Client: The target is the MarR family transcriptional regulator from Microbacteriaceae, and the binder is a 74-residue minibinder.

Target sequence: MSQNAVVDATRATTISQILVEVVSASNRLTRVAARRTPDAESPALLRTLSVLLTSGPMRLGALADESRVSQPTMTKLVRTLVEREWVRRIADTEDARAWQIAVTKKGERAIEDWRETIGAALLPVFSDLSADEADTLARAAAILHSRIAREIAPEASAASSSSELVDAR

Starting binder sequence: GDELKEELQEEIDEILDEFAGFLNEEQYLELRENLEALAEEFYEEFKDSDDEDLVEEFRKILESFTSIFFIFNR

A model of the two together, with the target as the first chain:
Amino acid sequence: MSQNAVVDATRATTISQILVEVVSASNRLTRVAARRTPDAESPALLRTLSVLLTSGPMRLGALADESRVSQPTMTKLVRTLVEREWVRRIADTEDARAWQIAVTKKGERAIEDWRETIGAALLPVFSDLSADEADTLARAAAILHSRIAREIAPEASAASSSSELVDAR
Amino acid sequence: GDELKEELQEEIDEILDEFAGFLNEEQYLELRENLEALAEEFYEEFKDSDDEDLVEEFRKILESFTSIFFIFNR
Repeated sequence: MSQNAVVDATRATTISQILVEVVSASNRLTRVAARRTPDAESPALLRTLSVLLTSGPMRLGALADESRVSQPTMTKLVRTLVEREWVRRIADTEDARAWQIAVTKKGERAIEDWRETIGAALLPVFSDLSADEADTLARAAAILHSRIAREIAPEASAASSSSELVDAR
Repeated sequence: GDELKEELQEEIDEILDEFAGFLNEEQYLELRENLEALAEEFYEEFKDSDDEDLVEEFRKILESFTSIFFIFNR
């Protein structure tokens, strides 16, 4: 048995164990955050904003479909979002008589403000970290974001030699 | 006691019913598992408390978790 094969199998097991712990810790951290932020915005409104920020402007019917809710429910949510000026209607690039729903700068700020609220609520748990510990967390987060970004856009990460089989993602 | 556990579960069921339409099966199970973990943690902290606002306080925590879940997990 080769030494590289033994090392590779041991390393794969160790990484697997670390990832399980990261998932577990992430879930528990989210629960701690929730306990510290009981005045959160409506989950339905925030999810709708998040879908639009991730996927870009879309018609109400497509937004309802992507959000997995009925059109009447989405109509009500969009009405509220328009009243808060978090979204606006814009002309559809393919049909100027149709409207798409787009997030405004105010809507983007609402999401950013909520994220900042979560960070502030968690800070007391972590305020006594050493500089080295804070660095370690920052590097861990960067690694996770990078690897998850590859998974979300597999064409970009697989494109080095065989890009021709797959297109626009 | 046991009455608190039942009240906490009722709040979880209400949240899941309210947001079930937003979720595929995997997301639903993931949300439910986390909300149940919240209830267990809350129960262990407050099972000997006589605070009359516990259920309302728990509901706010569930809504906050669900908001975070929607922002960071999808």

Consultant: The structures and the changes in binding discussed here all come from computation on modelled interfaces; none has been measured in an experiment.

Client: Take S64L first. S64 is on the binder's third helix, where it packs against the target's A34 and its side chain hydrogen-bonds to T37, both to the backbone and to the side chain. What is the expected affinity change for the S64L variant?

Consultant: A decrease, and a large one by prediction. The model finds no reliable placement for L64, so no contact can be credited to it. The likely reason is polarity: leucine cannot form the hydrogen bonds that serine makes with T37, and it is also bulkier. The template keeps S64.

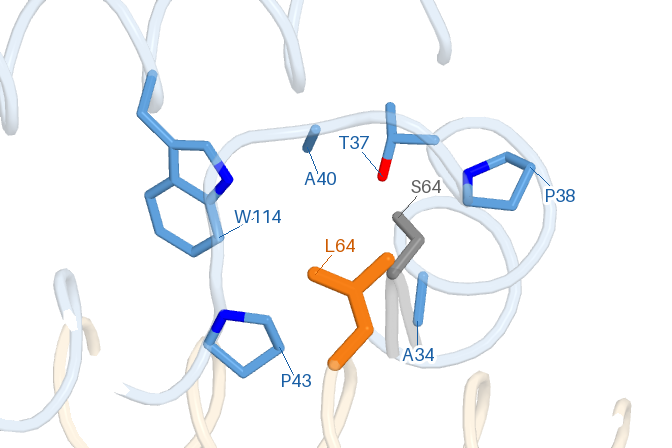
S64L on the binder, with the old side chain in gray, the new one in orange and target residues including A34, T37 and P43 in blue. The close-ups each come from a single predicted structure, whose polar contacts are dashed; the text follows the consensus of the predictions, so the two can differ.

Client: Next is I71V, near the end of the same helix. I71 packs on the target's L46 and nothing else. Does I71V cost us anything in binding to the target?

Consultant: No, it is predicted to gain binding. V71 still packs on L46 and now also meets the target's S50 and W114. Valine is the smaller side chain, and it may simply fit better among these neighbors. This substitution is carried forward, so the template now has V71.

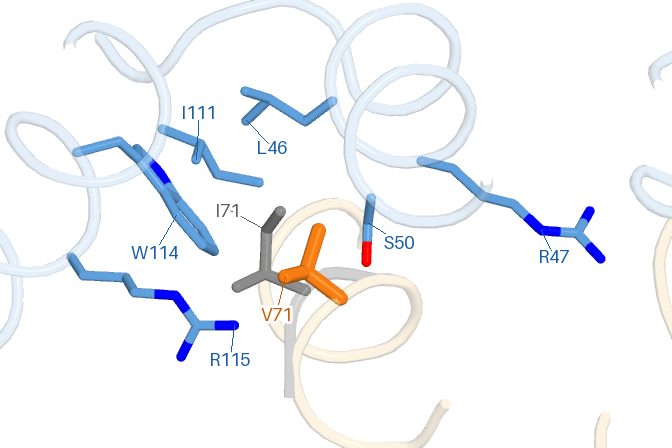
I71V on the binder, drawn with target residues L46, S50, I111 and W114.

Client: Now N24S. N24 is in the loop between the first and second helices, with only a marginal contact to the target's R68. Would you expect N24S to help this binder engage the target?

Consultant: No, predicted engagement seems unaffected. S24 has the same marginal contact with R68. Two contacts elsewhere drop out of the model, N34 with the target's N27 and R74 with its V51, yet the overall prediction hardly moves. One small polar residue replaces another where little is touched, which probably explains the indifference. The template keeps N24.

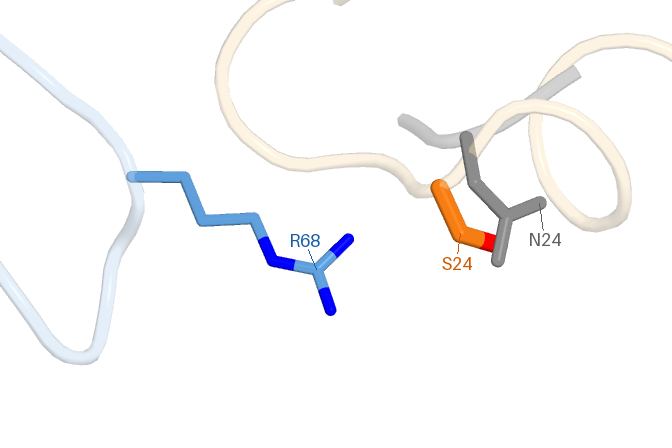
N24S on the binder, drawn with target residue R68.

Client: What about I61R? I61 is on helix 3 and packs on the target's A34 and R35. Is this binder a worse binder after I61R than the template is?

Consultant: Yes, it is predicted to bind worse. R61 still lies against R35 but loses A34. The binder's E41 picks up packing on the target's R31, which does not make up the difference. The likely problem is charge: the substitution sets one positive side chain beside another, where isoleucine offered a neutral, greasy surface. I61 stays.

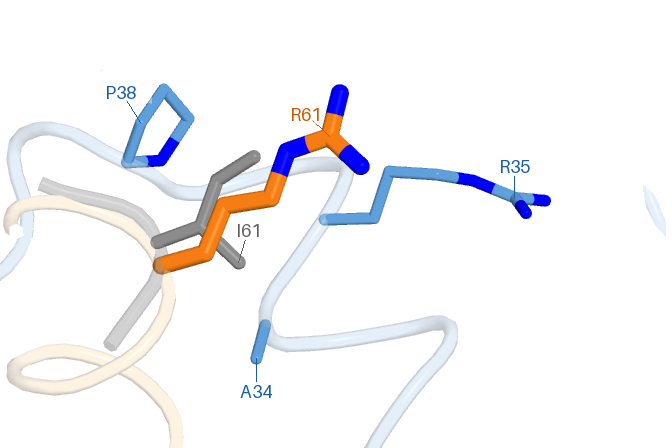
I61R on the binder, drawn with target residues A34, R35 and P38.

Client: Then N34Q, on helix 2. N34 packs on the target's N27 and hydrogen-bonds to R31. Evaluate the effect of N34Q on the affinity of the binder for the target.

Consultant: Affinity is predicted to increase. Q34 keeps both contacts, the packing on N27 and the hydrogen bond to R31. Elsewhere, the binder's F22 now also packs on the target's L77. Glutamine has the same amide group on a longer side chain, which may suit this spot, but the contacts at position 34 do not themselves explain the gain. The template takes on Q34 alongside V71.

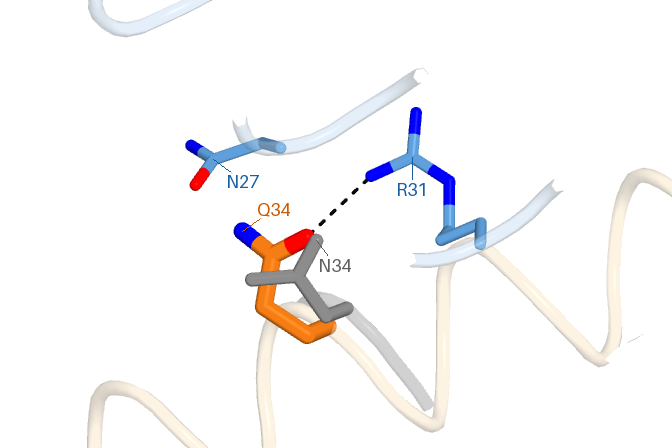
N34Q on the binder, drawn with target residues N27 and R31.

Client: Let's turn to helix 1 and F22L. F22 packs on the target's A44, V69 and L77. What is the expected affinity change for the F22L variant?

Consultant: A decrease, by prediction. L22 holds on to V69 but loses A44 and L77. The binder's F72 gains packing on the target's I118, without rescuing the result. Leucine is hydrophobic too, so the likely shortfall is the size and aromatic surface of the lost ring. The template keeps F22.

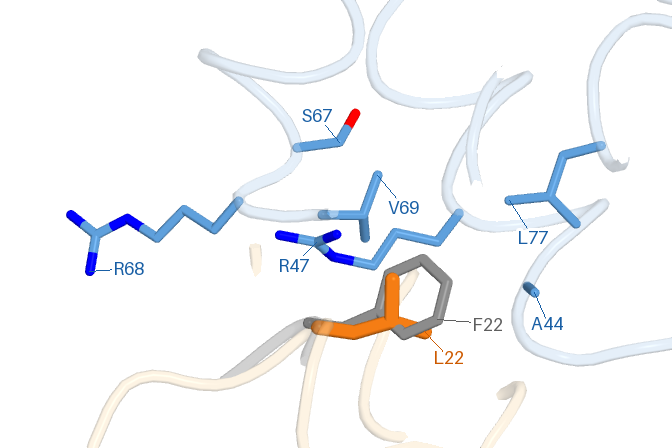
F22L on the binder, drawn with target residues including A44, R47, V69 and L77.

Client: Here is a pair on helix 3, E63N/F65Y. E63 packs on the target's P43, and F65 packs on T30, R31 and A34. Does E63N/F65Y cost us anything in binding to the target?

Consultant: No, the pair is predicted to gain binding. N63 still packs on P43, and its side chain adds a hydrogen bond to the backbone of the target's D39. Y65 keeps all three of F65's contacts.

The surroundings shift as well. The binder's K60 gives up a salt bridge with D39 for a backbone-to-backbone hydrogen bond and packing on the same residue. The backbone of F22 gains a hydrogen bond to the target's R47, while F22's packing on L77 and S67's hydrogen bond to the backbone of the target's E41 are lost.

The new N63 bond is a plausible contributor, but the two substitutions came together, so neither can claim the credit. Both enter the template.

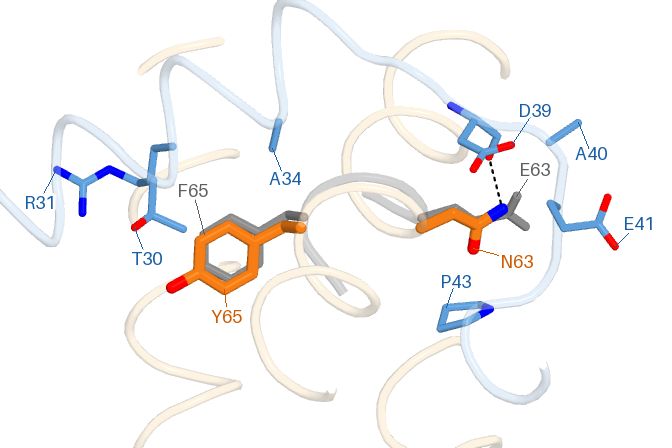
E63N/F65Y on the binder, drawn with target residues including T30, R31, A34, D39 and P43.

Client: Near the C-terminus, F72 packs on the target's W114 and R115. Would you expect F72H to help this binder engage the target?

Consultant: No, it is predicted to hinder engagement. H72 makes no lasting contact with the target. The binder's S67 regains its hydrogen bond to the backbone of the target's E41, but N63 loses the one to D39. Histidine is smaller and more polar than phenylalanine, so it probably makes a poorer partner for W114. F72 stays.

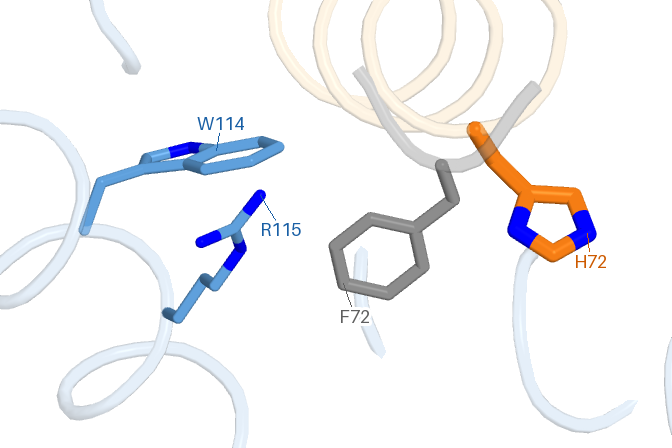
F72H on the binder, drawn with target residues W114 and R115.

Client: Same position, different residue: F72T. The old contacts are again W114 and R115. Is this binder a worse binder after F72T than the template is?

Consultant: Yes, the prediction is that it binds worse. T72, like H72, finds no stable contact on the target. F22 packs on L77 again and S67 recovers its bond to the backbone of the target's E41, but K60 loses its backbone bond and packing at D39, and N63 loses its bond there too. Threonine is probably too small to replace the hydrophobic surface of phenylalanine. The template is unchanged.

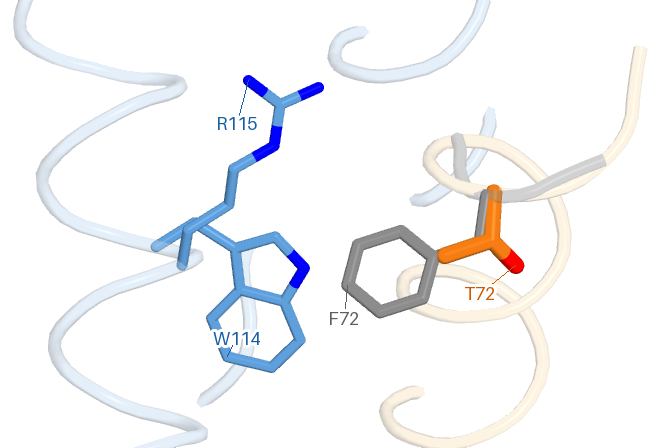
F72T on the binder, drawn with target residues W114 and R115.

Client: On to helix 2 and the binder's own E41, which packs on the target's R31 and forms a salt bridge with it. Evaluate the effect of E41V on the affinity of the binder for the target.

Consultant: Affinity is predicted to decrease, and by a large margin. V41 loses R31 altogether and only grazes the target's R35. The contacts that K60 and N63 make with D39 also disappear, though S67 regains its hydrogen bond to the backbone of the target's E41. The simplest reading is lost charge: valine cannot pair with an arginine. The binder keeps E41.

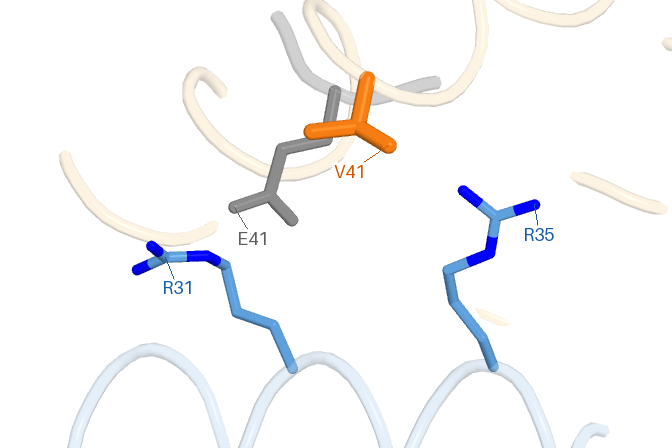
E41V on the binder, drawn with target residues R31 and R35.

Client: Now a pair, F19Y/N24S. F19, on helix 1, packs on the target's P43 and A44; N24, in the loop, only brushes R68. What is the expected affinity change for the F19Y/N24S variant?

Consultant: None to speak of, according to the prediction. Y19 keeps P43 but not A44, and S24 has no stable contact. F22 gains packing on L77, while N63 loses its packing on P43. Tyrosine retains the aromatic ring, which may be why the change at 19 is tolerated, though the pairing prevents a clean verdict on either residue. Neither is carried forward.

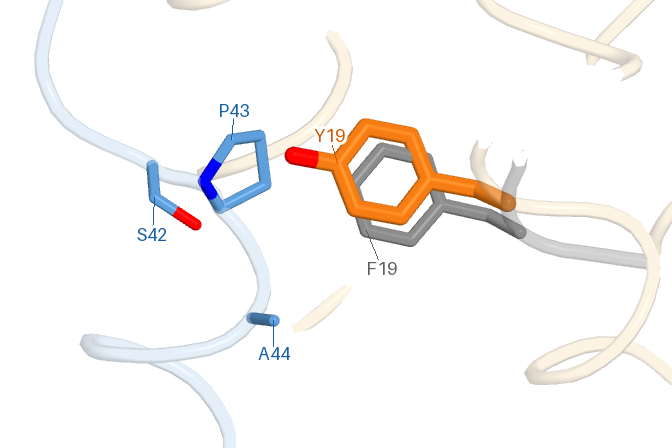
The F19Y part of F19Y/N24S on the binder, drawn with target residues S42, P43 and A44.

Client: Back to F72 and its packing on W114 and R115, this time with F72Q. Does F72Q cost us anything in binding to the target?

Consultant: Yes, binding is predicted to be lost. Q72 leaves both residues and makes only a glancing contact with the target's T30. As with F72T, the K60 and N63 contacts at D39 go and S67's bond to the backbone of the target's E41 returns. Glutamine has length but is polar, which probably suits this hydrophobic contact poorly. F72 remains in the template.

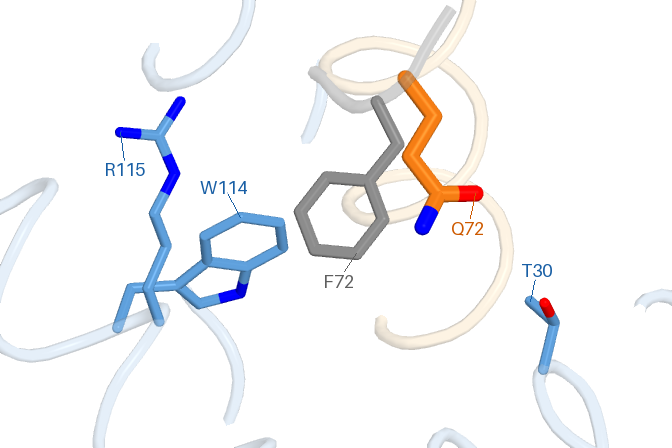
F72Q on the binder, drawn with target residues T30, W114 and R115.

Client: N24S was neutral on an earlier template and has since appeared in a pair. Now take it alone on the current template, where N24 still has only its slight contact with R68. Would you expect N24S to help this binder engage the target?

Consultant: No, engagement again seems unaffected in the prediction. S24 has the same slight contact, and no other contact changes. With so little touching the target here, the exchange of one polar side chain for another probably has little to act on. N24 is retained.

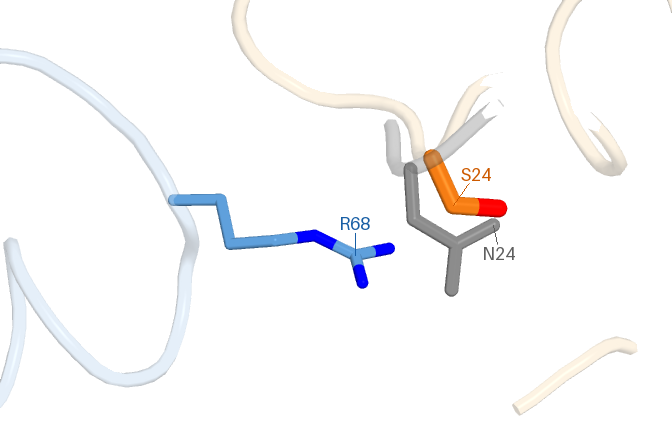
N24S on the current template, drawn with target residue R68.

Client: D17 sits on helix 1 and makes no stable contact with the target. Is this binder a worse binder after D17E than the template is?

Consultant: No, it is predicted to bind about the same. E17 has no stable contact either. F22's backbone hydrogen bond to R47 drops out of the model, with no visible penalty. The charge is preserved and the residue lies away from the target, so a neutral result is unsurprising. D17 stays.

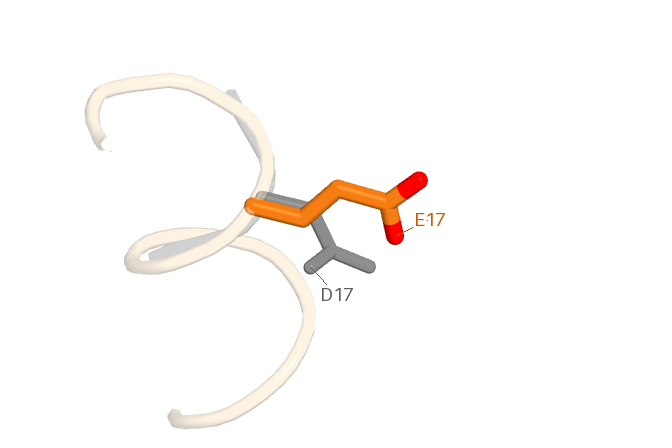
D17E on the binder, at a position with no target residue close enough to draw.

Client: Another pair, F19Y/A37E. F19 packs on P43 and A44, and A37, on helix 2, packs on the target's R31. Evaluate the effect of F19Y/A37E on the affinity of the binder for the target.

Consultant: No discernible effect on affinity is predicted. Y19 keeps both packing contacts and adds a hydrogen bond to the target's S42. E37 still packs on R31, but no salt bridge appears, even though the charges are opposite. F22's backbone bond to R47 is lost. The contacts do not show whether these changes offset one another, and the pair cannot be separated. The template keeps F19 and A37.

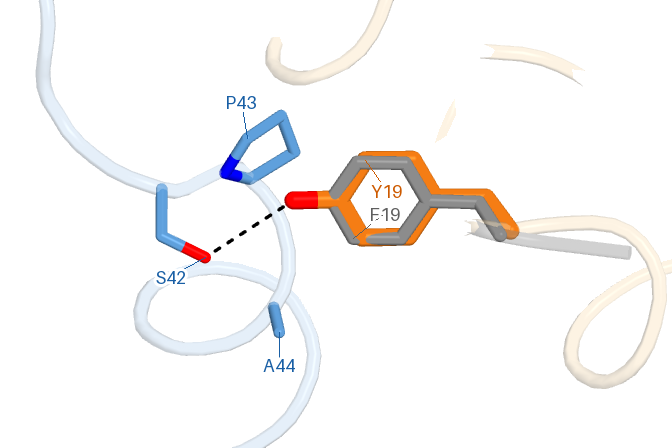
The F19Y part of F19Y/A37E on the binder, drawn with target residues S42, P43 and A44.

Client: And F22Y? F22 packs on A44, R47 and V69, and its backbone hydrogen-bonds to R47 and R68. What is the expected affinity change for the F22Y variant?

Consultant: None to speak of, by prediction. Y22 keeps all three packing contacts and the backbone bond to R47, losing only the one to R68. Tyrosine preserves the large aromatic ring, which probably explains why it is tolerated where leucine was not. F22 stays in the template.

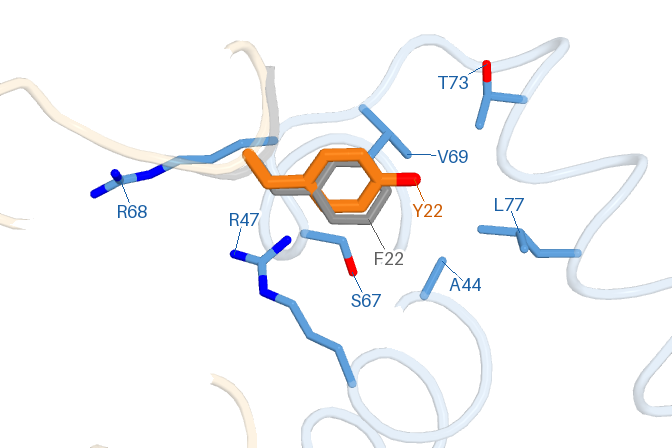
F22Y on the binder, drawn with target residues including A44, R47, R68 and V69.

Client: With all of those weighed, which design comes out best?

Consultant: The template as it stood after E63N/F65Y. It carries I71V, N34Q, E63N and F65Y, and is predicted to bind far better than the starting design.

Final binder sequence: GDELKEELQEEIDEILDEFAGFLNEEQYLELREQLEALAEEFYEEFKDSDDEDLVEEFRKILNSYTSIFFVFNR

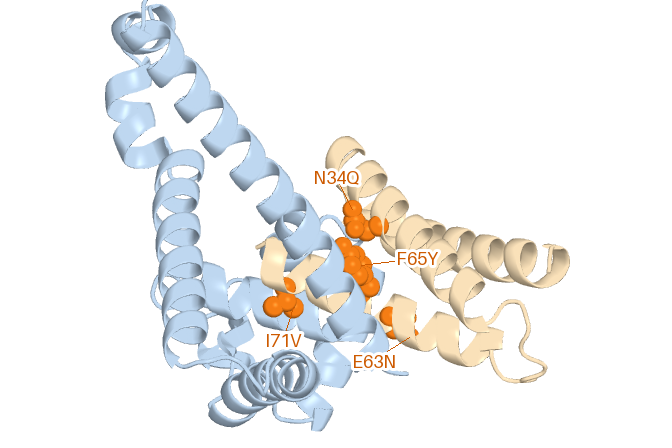
The whole final complex, with the target in pale blue, the binder in pale orange and the side chains that differ from the start as orange spheres.

Client: So what does this target want from a binder?

Consultant: The predictions favor a mostly hydrophobic third helix with polar groups at a few exact places. Position 72 needs phenylalanine against W114 and R115: histidine, threonine and glutamine are all predicted to be worse. Position 71 favors valine over isoleucine. Position 61 should stay hydrophobic, because arginine there meets the target's R35. Position 64 favors a small hydroxyl side chain that can bond with T37, and leucine is predicted to be very costly. N63 and Y65 are favored as a pair, with their separate shares unknown.

On helix 2, the target's R31 is the residue to satisfy. An acidic side chain at 41 pairs with it, and losing that charge to valine is predicted to be very damaging. At 34, glutamine is favored over asparagine, for reasons the contacts leave open. Glutamate at 37 looks tolerable, though it was seen only together with F19Y.

On helix 1, position 22 wants a large aromatic residue: phenylalanine and tyrosine are predicted to be equivalent, and leucine worse. Position 19 also seems to accept either aromatic, but tyrosine was tried there only in pairs. Positions 17 and 24 barely meet the target, and the mild substitutions tried there are predicted to change little.

The things to avoid are positive charge facing R35, loss of the negative charge that answers R31, small or polar replacements for F72, and greasy bulk where S64 bonds with T37.